Mutating a minibinder against a DinB family protein

The binder covered a surface of a DinB family protein, from an Armatimonadota bacterium, where helices displayed tryptophan, histidine and tyrosine side chains beside charged loops and a methionine-bearing strand. All structures and outcomes described here were computed predictions, with nothing measured in a laboratory.

The target sequence was: MTLPLPACLYLVNSLDNTPAALTALLSPLPTNDPIWDTSPDPDRFPLREIVAHLADWEDVWRERLERTLIEDNPLIPRPDINQRAEKQGYADADPQESLAHFQERRVRLTTWLRSLPTDAWSRPARFDRMGDLTMDGLVALALAHDSYHVRQISEWLAAD

The 82-residue binder began as: MKLTPQEVVEAMGIMRIAFDTHNRGEVVDLLRQALPDLSKEDAERLYDELDPLFDKYGSDEGFEEFMREQGVDPSKFPRYRR

Modelled complex:
Amino acid sequence: MTLPLPACLYLVNSLDNTPAALTALLSPLPTNDPIWDTSPDPDRFPLREIVAHLADWEDVWRERLERTLIEDNPLIPRPDINQRAEKQGYADADPQESLAHFQERRVRLTTWLRSLPTDAWSRPARFDRMGDLTMDGLVALALAHDSYHVRQISEWLAAD
Amino acid sequence: MKLTPQEVVEAMGIMRIAFDTHNRGEVVDLLRQALPDLSKEDAERLYDELDPLFDKYGSDEGFEEFMREQGVDPSKFPRYRR
């Protein structure tokens, strides 16, 4: 059962909160601060790469949502997260450029999502190894993904 | 480490969703958030033991079969209904 339209639009409004949170947390940091490359957990991204990852995944979220809108119940592949990080050059990214790209892409995403007809929100897709979702569920996962990385950023900043 | 069948099913369910957007270290972190008694090393072992199972159990139907094999009734597990 798909969420009612007002709840879907509330999820979209919530997606706009992420750029504001990132700006508040990260705008005080000088670009050359060593904290961008420090990770308290070597198995998880440092701040530079977290922000590059968020910016990069805006393209992934948009492509998945567009395929779900256009195709009939498509099979969406699971990306190789580490291979993508290497190919996209997260370790060499400029964090201010990454933040700007994230903000620009997120505004375009939420503008587009608000334009969708009501029946778009129930369109299904199959996600390799994850199972079946509808558009509303995929948007909810994008928001949940934002939430994880905002917490991670907060933890990285507090550990400094 | 000794996990209950319910905890094993919960871990598999978390990984099933988290695999899509998170690397191994992030998934390990999410497992420890859900099962806070796990050390990092135990959560890493759990990840490595469960990961290969997704070839067989990585669909909605496969996850229900995994639950049954663990002795966990899928009808008791809240999930989004299609």
């Amino acid at each position: 059962m798909t969420l009612p339209l007002p709840a879907c639009l509330y999820l979209v409004n919530s997606l706009d909160n992420t750029p504001a949170a990132l700006t508040a947390l990260l705008s005080p940091l000088p670009t050359n601060d060593p904290i961008w490359d420090t990770s308290p957990d070597p198995d998880r991204f440092p701040l530079r790469e977290i922000v590059a990852h968020l910016a990069d995944w805006e393209d992934v979220w948009r492509e998945r949502l567009e395929r779900t809108l256009i195709e009939d119940n498509p099979l969406i592949p699971r990306p190789d997260i580490n291979q993508r990080a290497e190919k996209q050059g997260y370790a060499d990214a400029d964090p201010q450029e990454s933040l700007a790209h994230f903000q620009e892409r997120r505004v375009r995403l939420t503008t587009w999502l608000r334009s969708l007809p009501t029946d778009a929100w129930s369109r299904p897709a199959r996600f390799d190894r994850m199972g079946d979702l509808t558009m509303d569920g995929l948007v909810a996962l994008a928001l949940a993904h934002d939430s994880y990385h905002v917490r991670q950023i907060s933890e990285w900043l507090a550990a400094d | 480490m000794k996990l209950t069948p319910q905890e094993v099913v919960e871990a598999m369910g978390i990984m099933r969703i988290a695999f899509d957007t998170h690397n191994r270290g992030e998934v390990v972190d999410l497992l420890r958030q859900a099962l806070p008694d796990l050390s990092k090393e135990d959560a890493e072992r759990l990840y490595d033991e469960l990961d290969p199972l997704f070839d067989k159990y990585g669909s909605d139907e496969g996850f229900e079969e995994f639950m049954r094999e663990q002795g966990v009734d899928p009808s008791k597990f809240p999930r989004y209904r299609r």

In the binder's first helix, Thr21 rested against target Trp57, Trp61 and His145, while Asp20 paired with target Arg64. In its second, Glu26 and Asp29 met target Arg44 and Tyr148. Every mutation was in the binder, and each variant was built on the best design so far.

Phe19Leu and Arg81Phe together improved predicted binding. In the first helix, Leu19 still touched target Arg78 but lost its backbone hydrogen bond to it. In the terminal loop, Arg81 had only grazed target Met1, whereas Phe81 lay along target Asp132, Leu133 and Thr134. Covering this strand with a ring plausibly helped, although the mutations were not separated. Both were kept.

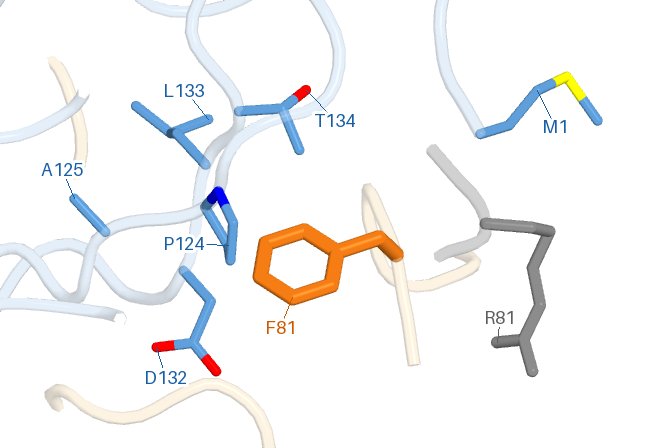
Arg81Phe near target Asp132, Leu133 and Thr134, with the old side chain gray, the new one orange and target residues blue. Throughout, dashed lines are the polar contacts of just the one model drawn; the text goes by what most predictions agree on, which may be fewer bonds.

Between the Glu26Gln, Asp29Glu variant and the best design so far, the latter was by far the better predicted binder. Gln26 preserved the packing on target Arg44 and Tyr148, but Glu29 lost the salt bridges to target Arg44 and Arg151 and the hydrogen bond to Tyr148. The longer acid may have fitted poorly, and neutralizing position 26 may also have hurt.

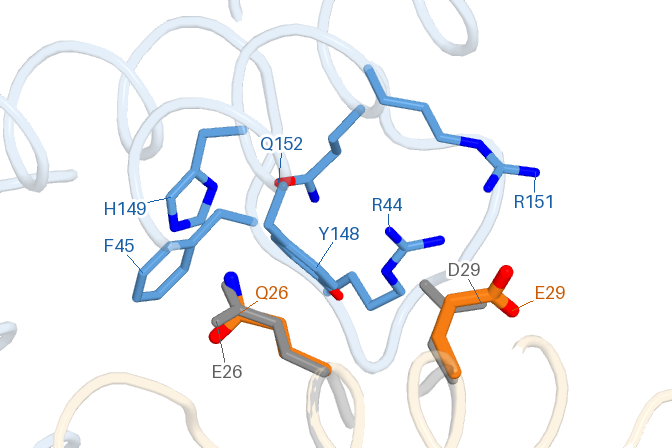
Glu26Gln and Asp29Glu near target Arg44, Tyr148 and Arg151.

The sequence containing His22Ile and Asp60Ile was predicted to bind more loosely and was discarded. Loop residue 22 gave up its packing on target Tyr148, and residue 60, in the fourth helix, lost contact with target Gly131 and the backbone of Asp132. Isoleucine could supply neither a flat ring nor a side-chain hydrogen bond.

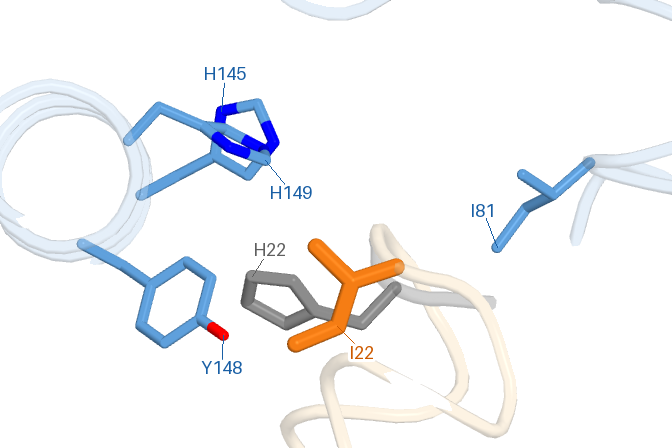
His22Ile near target His145, Tyr148 and His149.

When Asp55Ser and Phe81Tyr were tried, modelled binding held steady, and neither was kept. Ser55, in the third helix, lost the salt bridge to target Arg129, while Tyr81 stayed on the target's strand, touching Pro124, Asp132 and Thr134. Unless the effects cancelled, the bridge was dispensable and either ring served.

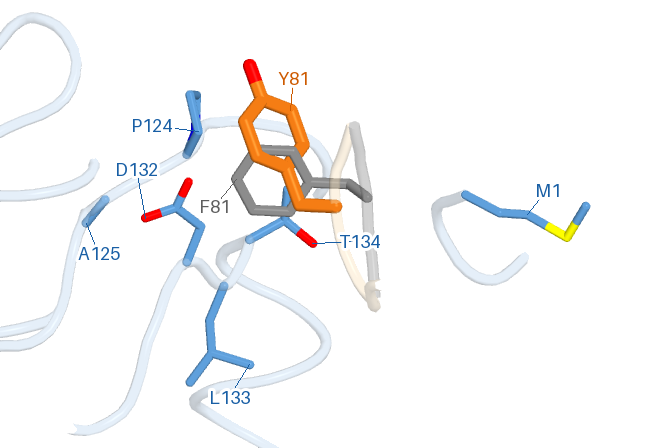
Phe81Tyr near target Pro124, Asp132 and Thr134.

With Thr21Ser and Phe54Leu, predicted binding improved, and both were carried forward. Ser21 retained the aromatic contacts, its backbone hydrogen-bonded to target His53 and His145, and binder His22 gained packing on His145. Leu54, in the third helix, remained at the fringe of the interface. The smaller serine may have let this segment settle, though its share of the gain was unknown.

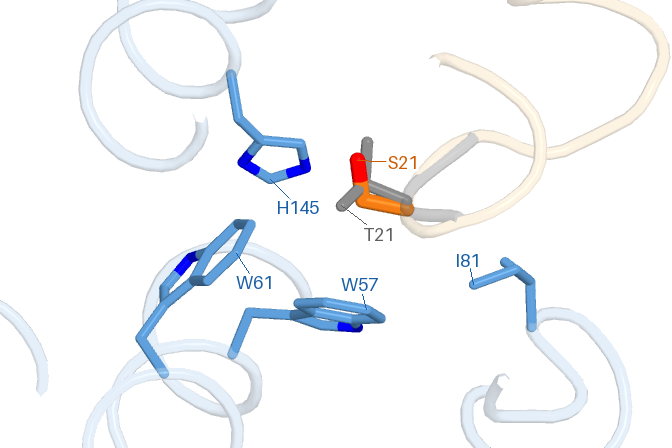
Thr21Ser near target Trp57, Trp61 and His145.

The Leu19Ile, Glu61Arg variant matched the best design so far in predicted binding and was set aside. Ile19 turned a glancing contact into packing on target Arg78 and Arg129, with a backbone hydrogen bond to Arg78. Position 61, in the fourth helix, lost a faint contact with target Arg126. The added contacts brought no evident benefit.

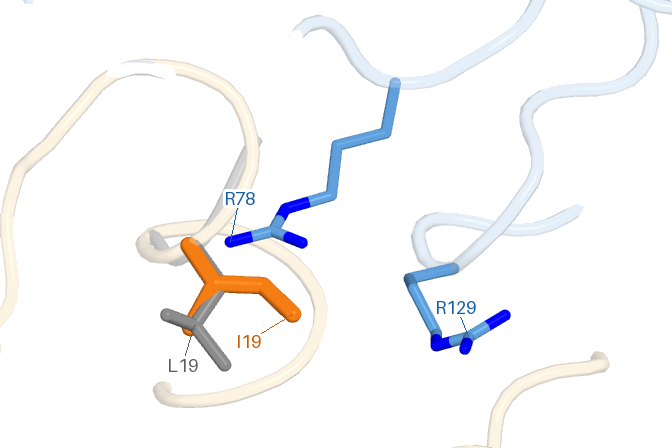
Leu19Ile near target Arg78 and Arg129.

For Arg16Met with Glu61Asn, the prediction was unchanged binding, and neither was adopted. Met16, in the first helix, lacked arginine's hydrogen bond to the backbone of target Met130, and Asn61 made no lasting contact. Binder Gly58 gained a backbone hydrogen bond with Met130, which may have compensated.

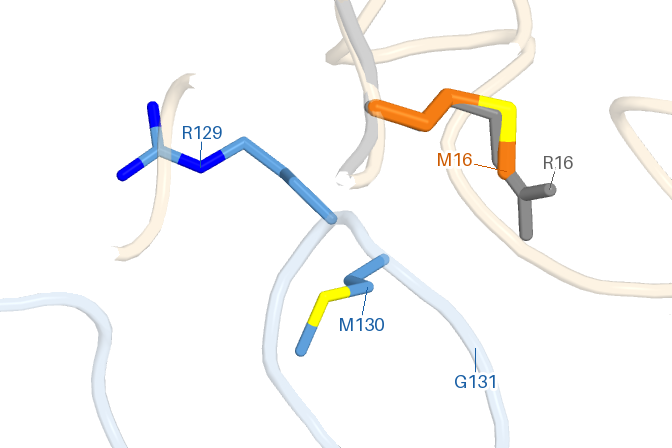
Arg16Met near target Arg129 and Met130.

Of the Arg16Tyr variant and the best design so far, the latter was expected to bind better, so arginine stayed. Tyr16 packed against target Met130 instead of hydrogen-bonding to it, and binder Gly58 again gained its backbone bond. Since methionine had been tolerated, the rigid ring's bulk was a likelier problem than the missing bond alone.

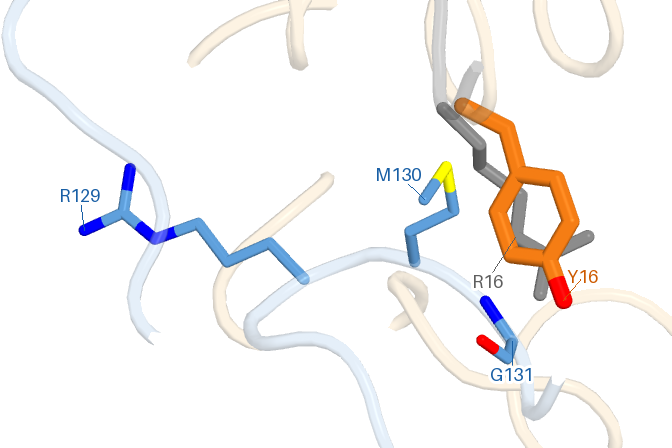
Arg16Tyr near target Met130 and Gly131.

The sequence containing Glu26Asp bound more tightly in the prediction and became the best design so far. Glu26 had simply leaned on target Arg44 and Tyr148. Asp26 kept the Tyr148 contact, formed a salt bridge with Arg44 and hydrogen-bonded to target Gln152. Removing a methylene group apparently positioned the same charge better. Elsewhere, binder Arg24 replaced Lys40 as the partner of target Asp43, and binder Tyr80 gained a hydrogen bond to target Asp136.

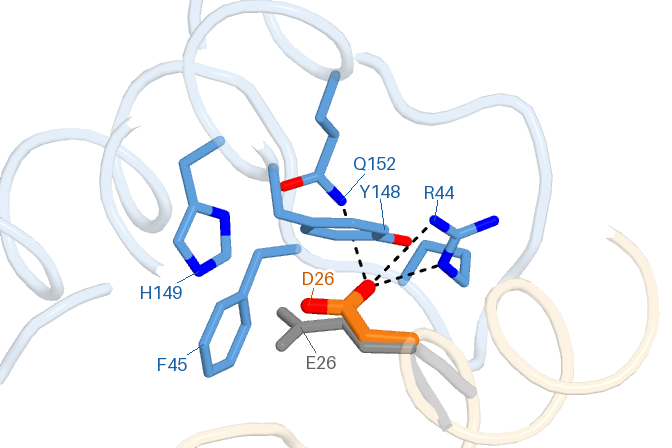
Glu26Asp near target Arg44, Tyr148 and Gln152.

When Leu19Phe and Asp26Glu were tried, modelled binding dropped, and both were rejected. Phe19 recovered its backbone hydrogen bond to target Arg78, but Glu26 lost the salt bridge to target Arg44 and the hydrogen bond to Gln152. This agreed with the preference for aspartate seen in isolation.

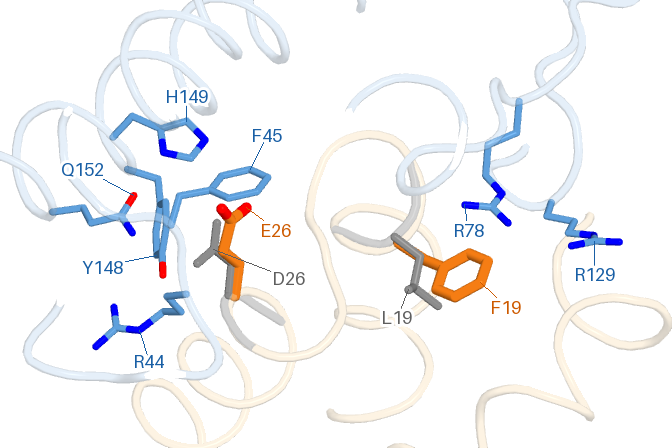
Asp26Glu and Leu19Phe with target Arg44, Arg78 and Gln152.

With His22Met and Ser59Phe, predicted binding weakened, and neither was retained. His22 had by now lain against target His145, Tyr148 and His149, but Met22 reached only Tyr148. Loop residue Phe59 found new packing on target Leu75, Arg126 and Asp128, while neighbouring binder Asp60 slipped off target Gly131. Either the lost histidine ring or the added bulk could have been responsible.

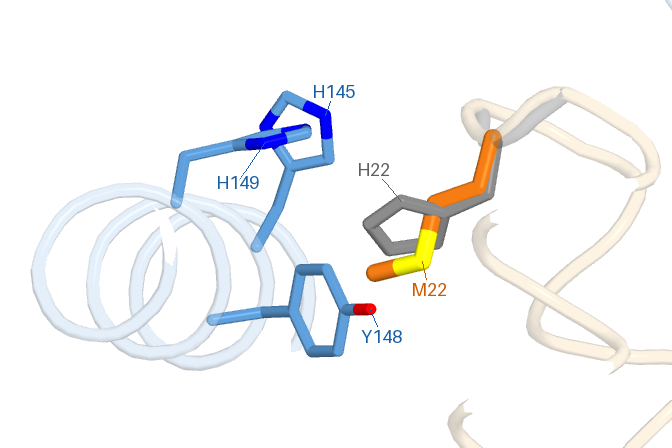
His22Met near target His145, Tyr148 and His149.

The Arg16Asp variant fell far short of the best design so far in predicted binding. Asp16 touched target Arg129 but lost the hydrogen bond to the Met130 backbone. Binder Asp60 also let go of target Gly131 and Asp132, and binder Ser21 of target Trp61. An extra acid near a strand already carrying Asp132 may have unsettled this region in a way that neutral methionine had not.

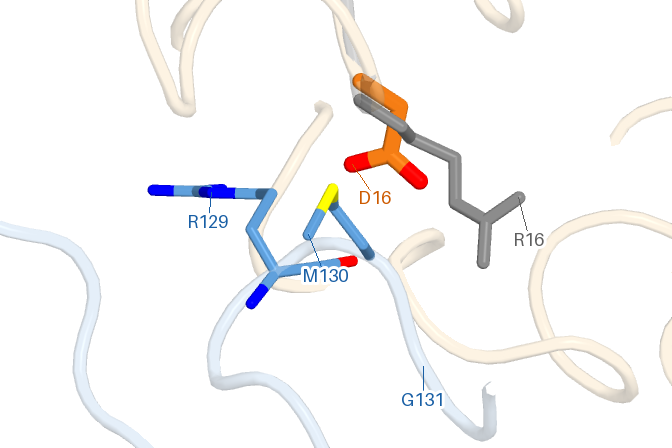
Arg16Asp near target Arg129, Met130 and Gly131.

For Leu19Asn, predicted binding held steady, and leucine remained. Asn19 hydrogen-bonded to target Arg78 through both backbone and side chain, where leucine had only brushed it. Polar contacts must compete with water, which may explain the lack of gain.

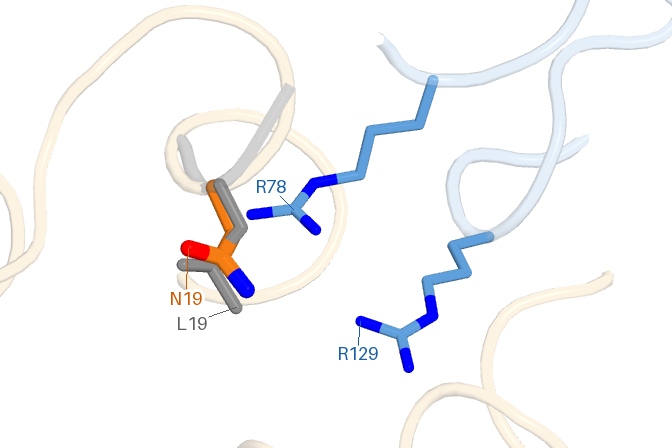
Leu19Asn near target Arg78 and Arg129.

Compared with the Ser21Thr, Phe81Met variant, the best design so far remained the better predicted binder. Thr21 reproduced serine's contacts, but binder His22 lost its packing on target His145, as did binder Asp29 on target Tyr148. Flexible Met81 found no stable hold on the strand that phenylalanine had covered. Both mutations may have contributed.

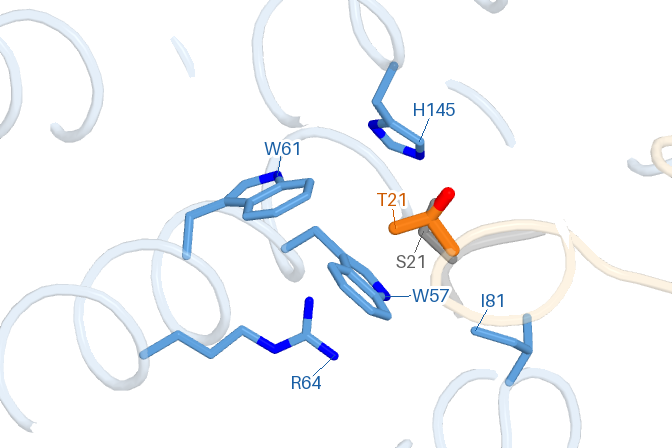
Ser21Thr near target Trp57, Trp61, Arg64 and His145.

The sequence containing Leu54Ile was predicted to bind about as tightly as before and was not kept. Ile54 packed more fully on target Arg129, while binder Ser21 lost its contact with target Trp61. The branching of this peripheral side chain seemed to matter little.

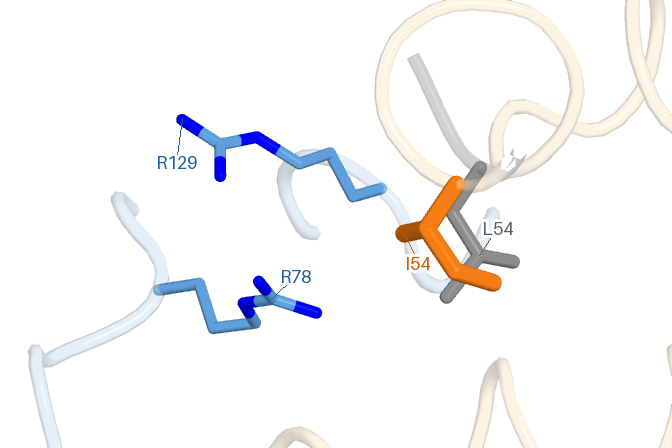
Leu54Ile near target Arg78 and Arg129.

When Ser21Thr was paired with Phe81Arg, modelled binding fell, and the variant was dropped. Arg81 left the target's strand for a faint contact with Met1, and Thr21 lacked the backbone hydrogen bond to target His145. Binder His22 and Asp29 again lost packing, hinting that threonine's extra methyl group disturbed its neighbours.

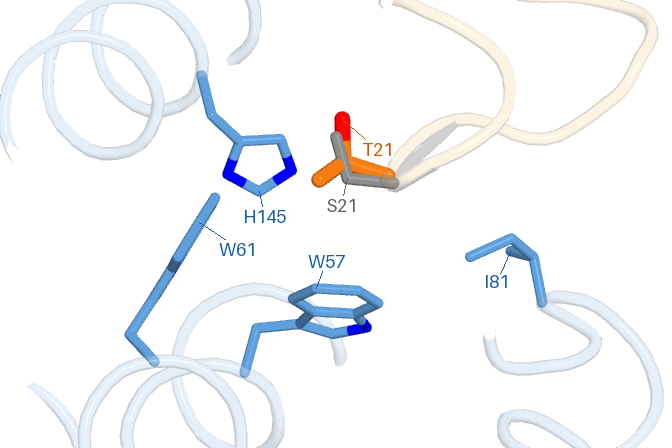
Ser21Thr near target Trp57, Trp61 and His145.

With Asp26Met and Phe81Ile, predicted binding weakened greatly, and neither was kept. Met26 packed against target Phe45, Tyr148 and His149 but could not replace the polar bonds to target Arg44 and Gln152. Ile81 touched only target Leu133. Hydrophobicity alone apparently could not stand in for both a well-placed charge and a broad ring.

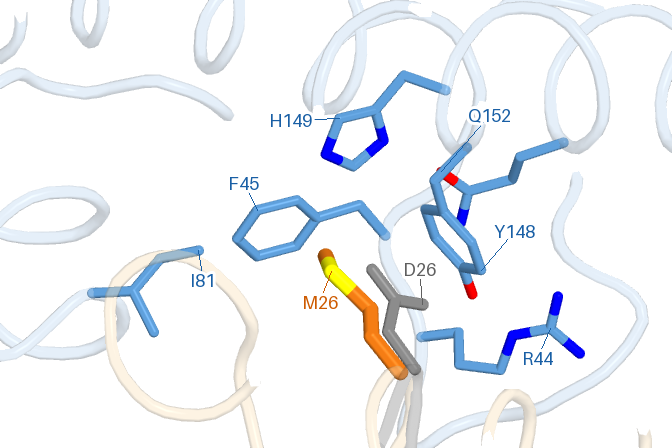
Asp26Met near target Arg44, Phe45, Tyr148 and His149.

The best design overall carried Phe19Leu, Thr21Ser, Glu26Asp, Phe54Leu and Arg81Phe. It was predicted to bind far better than the starting design, with a confidently modelled interface.

Its sequence was: MKLTPQEVVEAMGIMRIALDSHNRGDVVDLLRQALPDLSKEDAERLYDELDPLLDKYGSDEGFEEFMREQGVDPSKFPRYFR

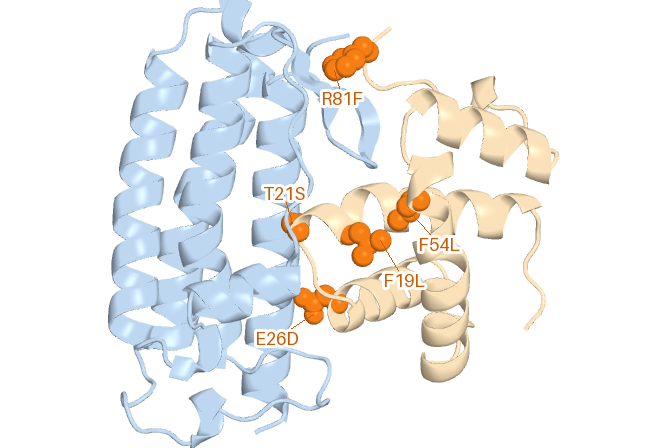
The final complex, with the target pale blue, the binder pale orange and side chains that differ from the start as orange spheres.

The predictions favored short acids at binder positions 26 and 29, facing target Arg44, Tyr148, Arg151 and Gln152, with the clearest evidence for Asp26. They also favored a small serine at 21 and a histidine at 22 against the target's aromatic residues, and an aromatic ring at 81 over the target strand from Asp132 to Thr134, although these preferences came from paired mutations. Position 16 suited a long, flexible side chain such as arginine or methionine, while positions 19, 54 and 61 appeared tolerant. The changes to avoid were aspartate or tyrosine at 16, longer or neutral replacements for the acids facing target Arg44, and loss of the rings at 22 and 81.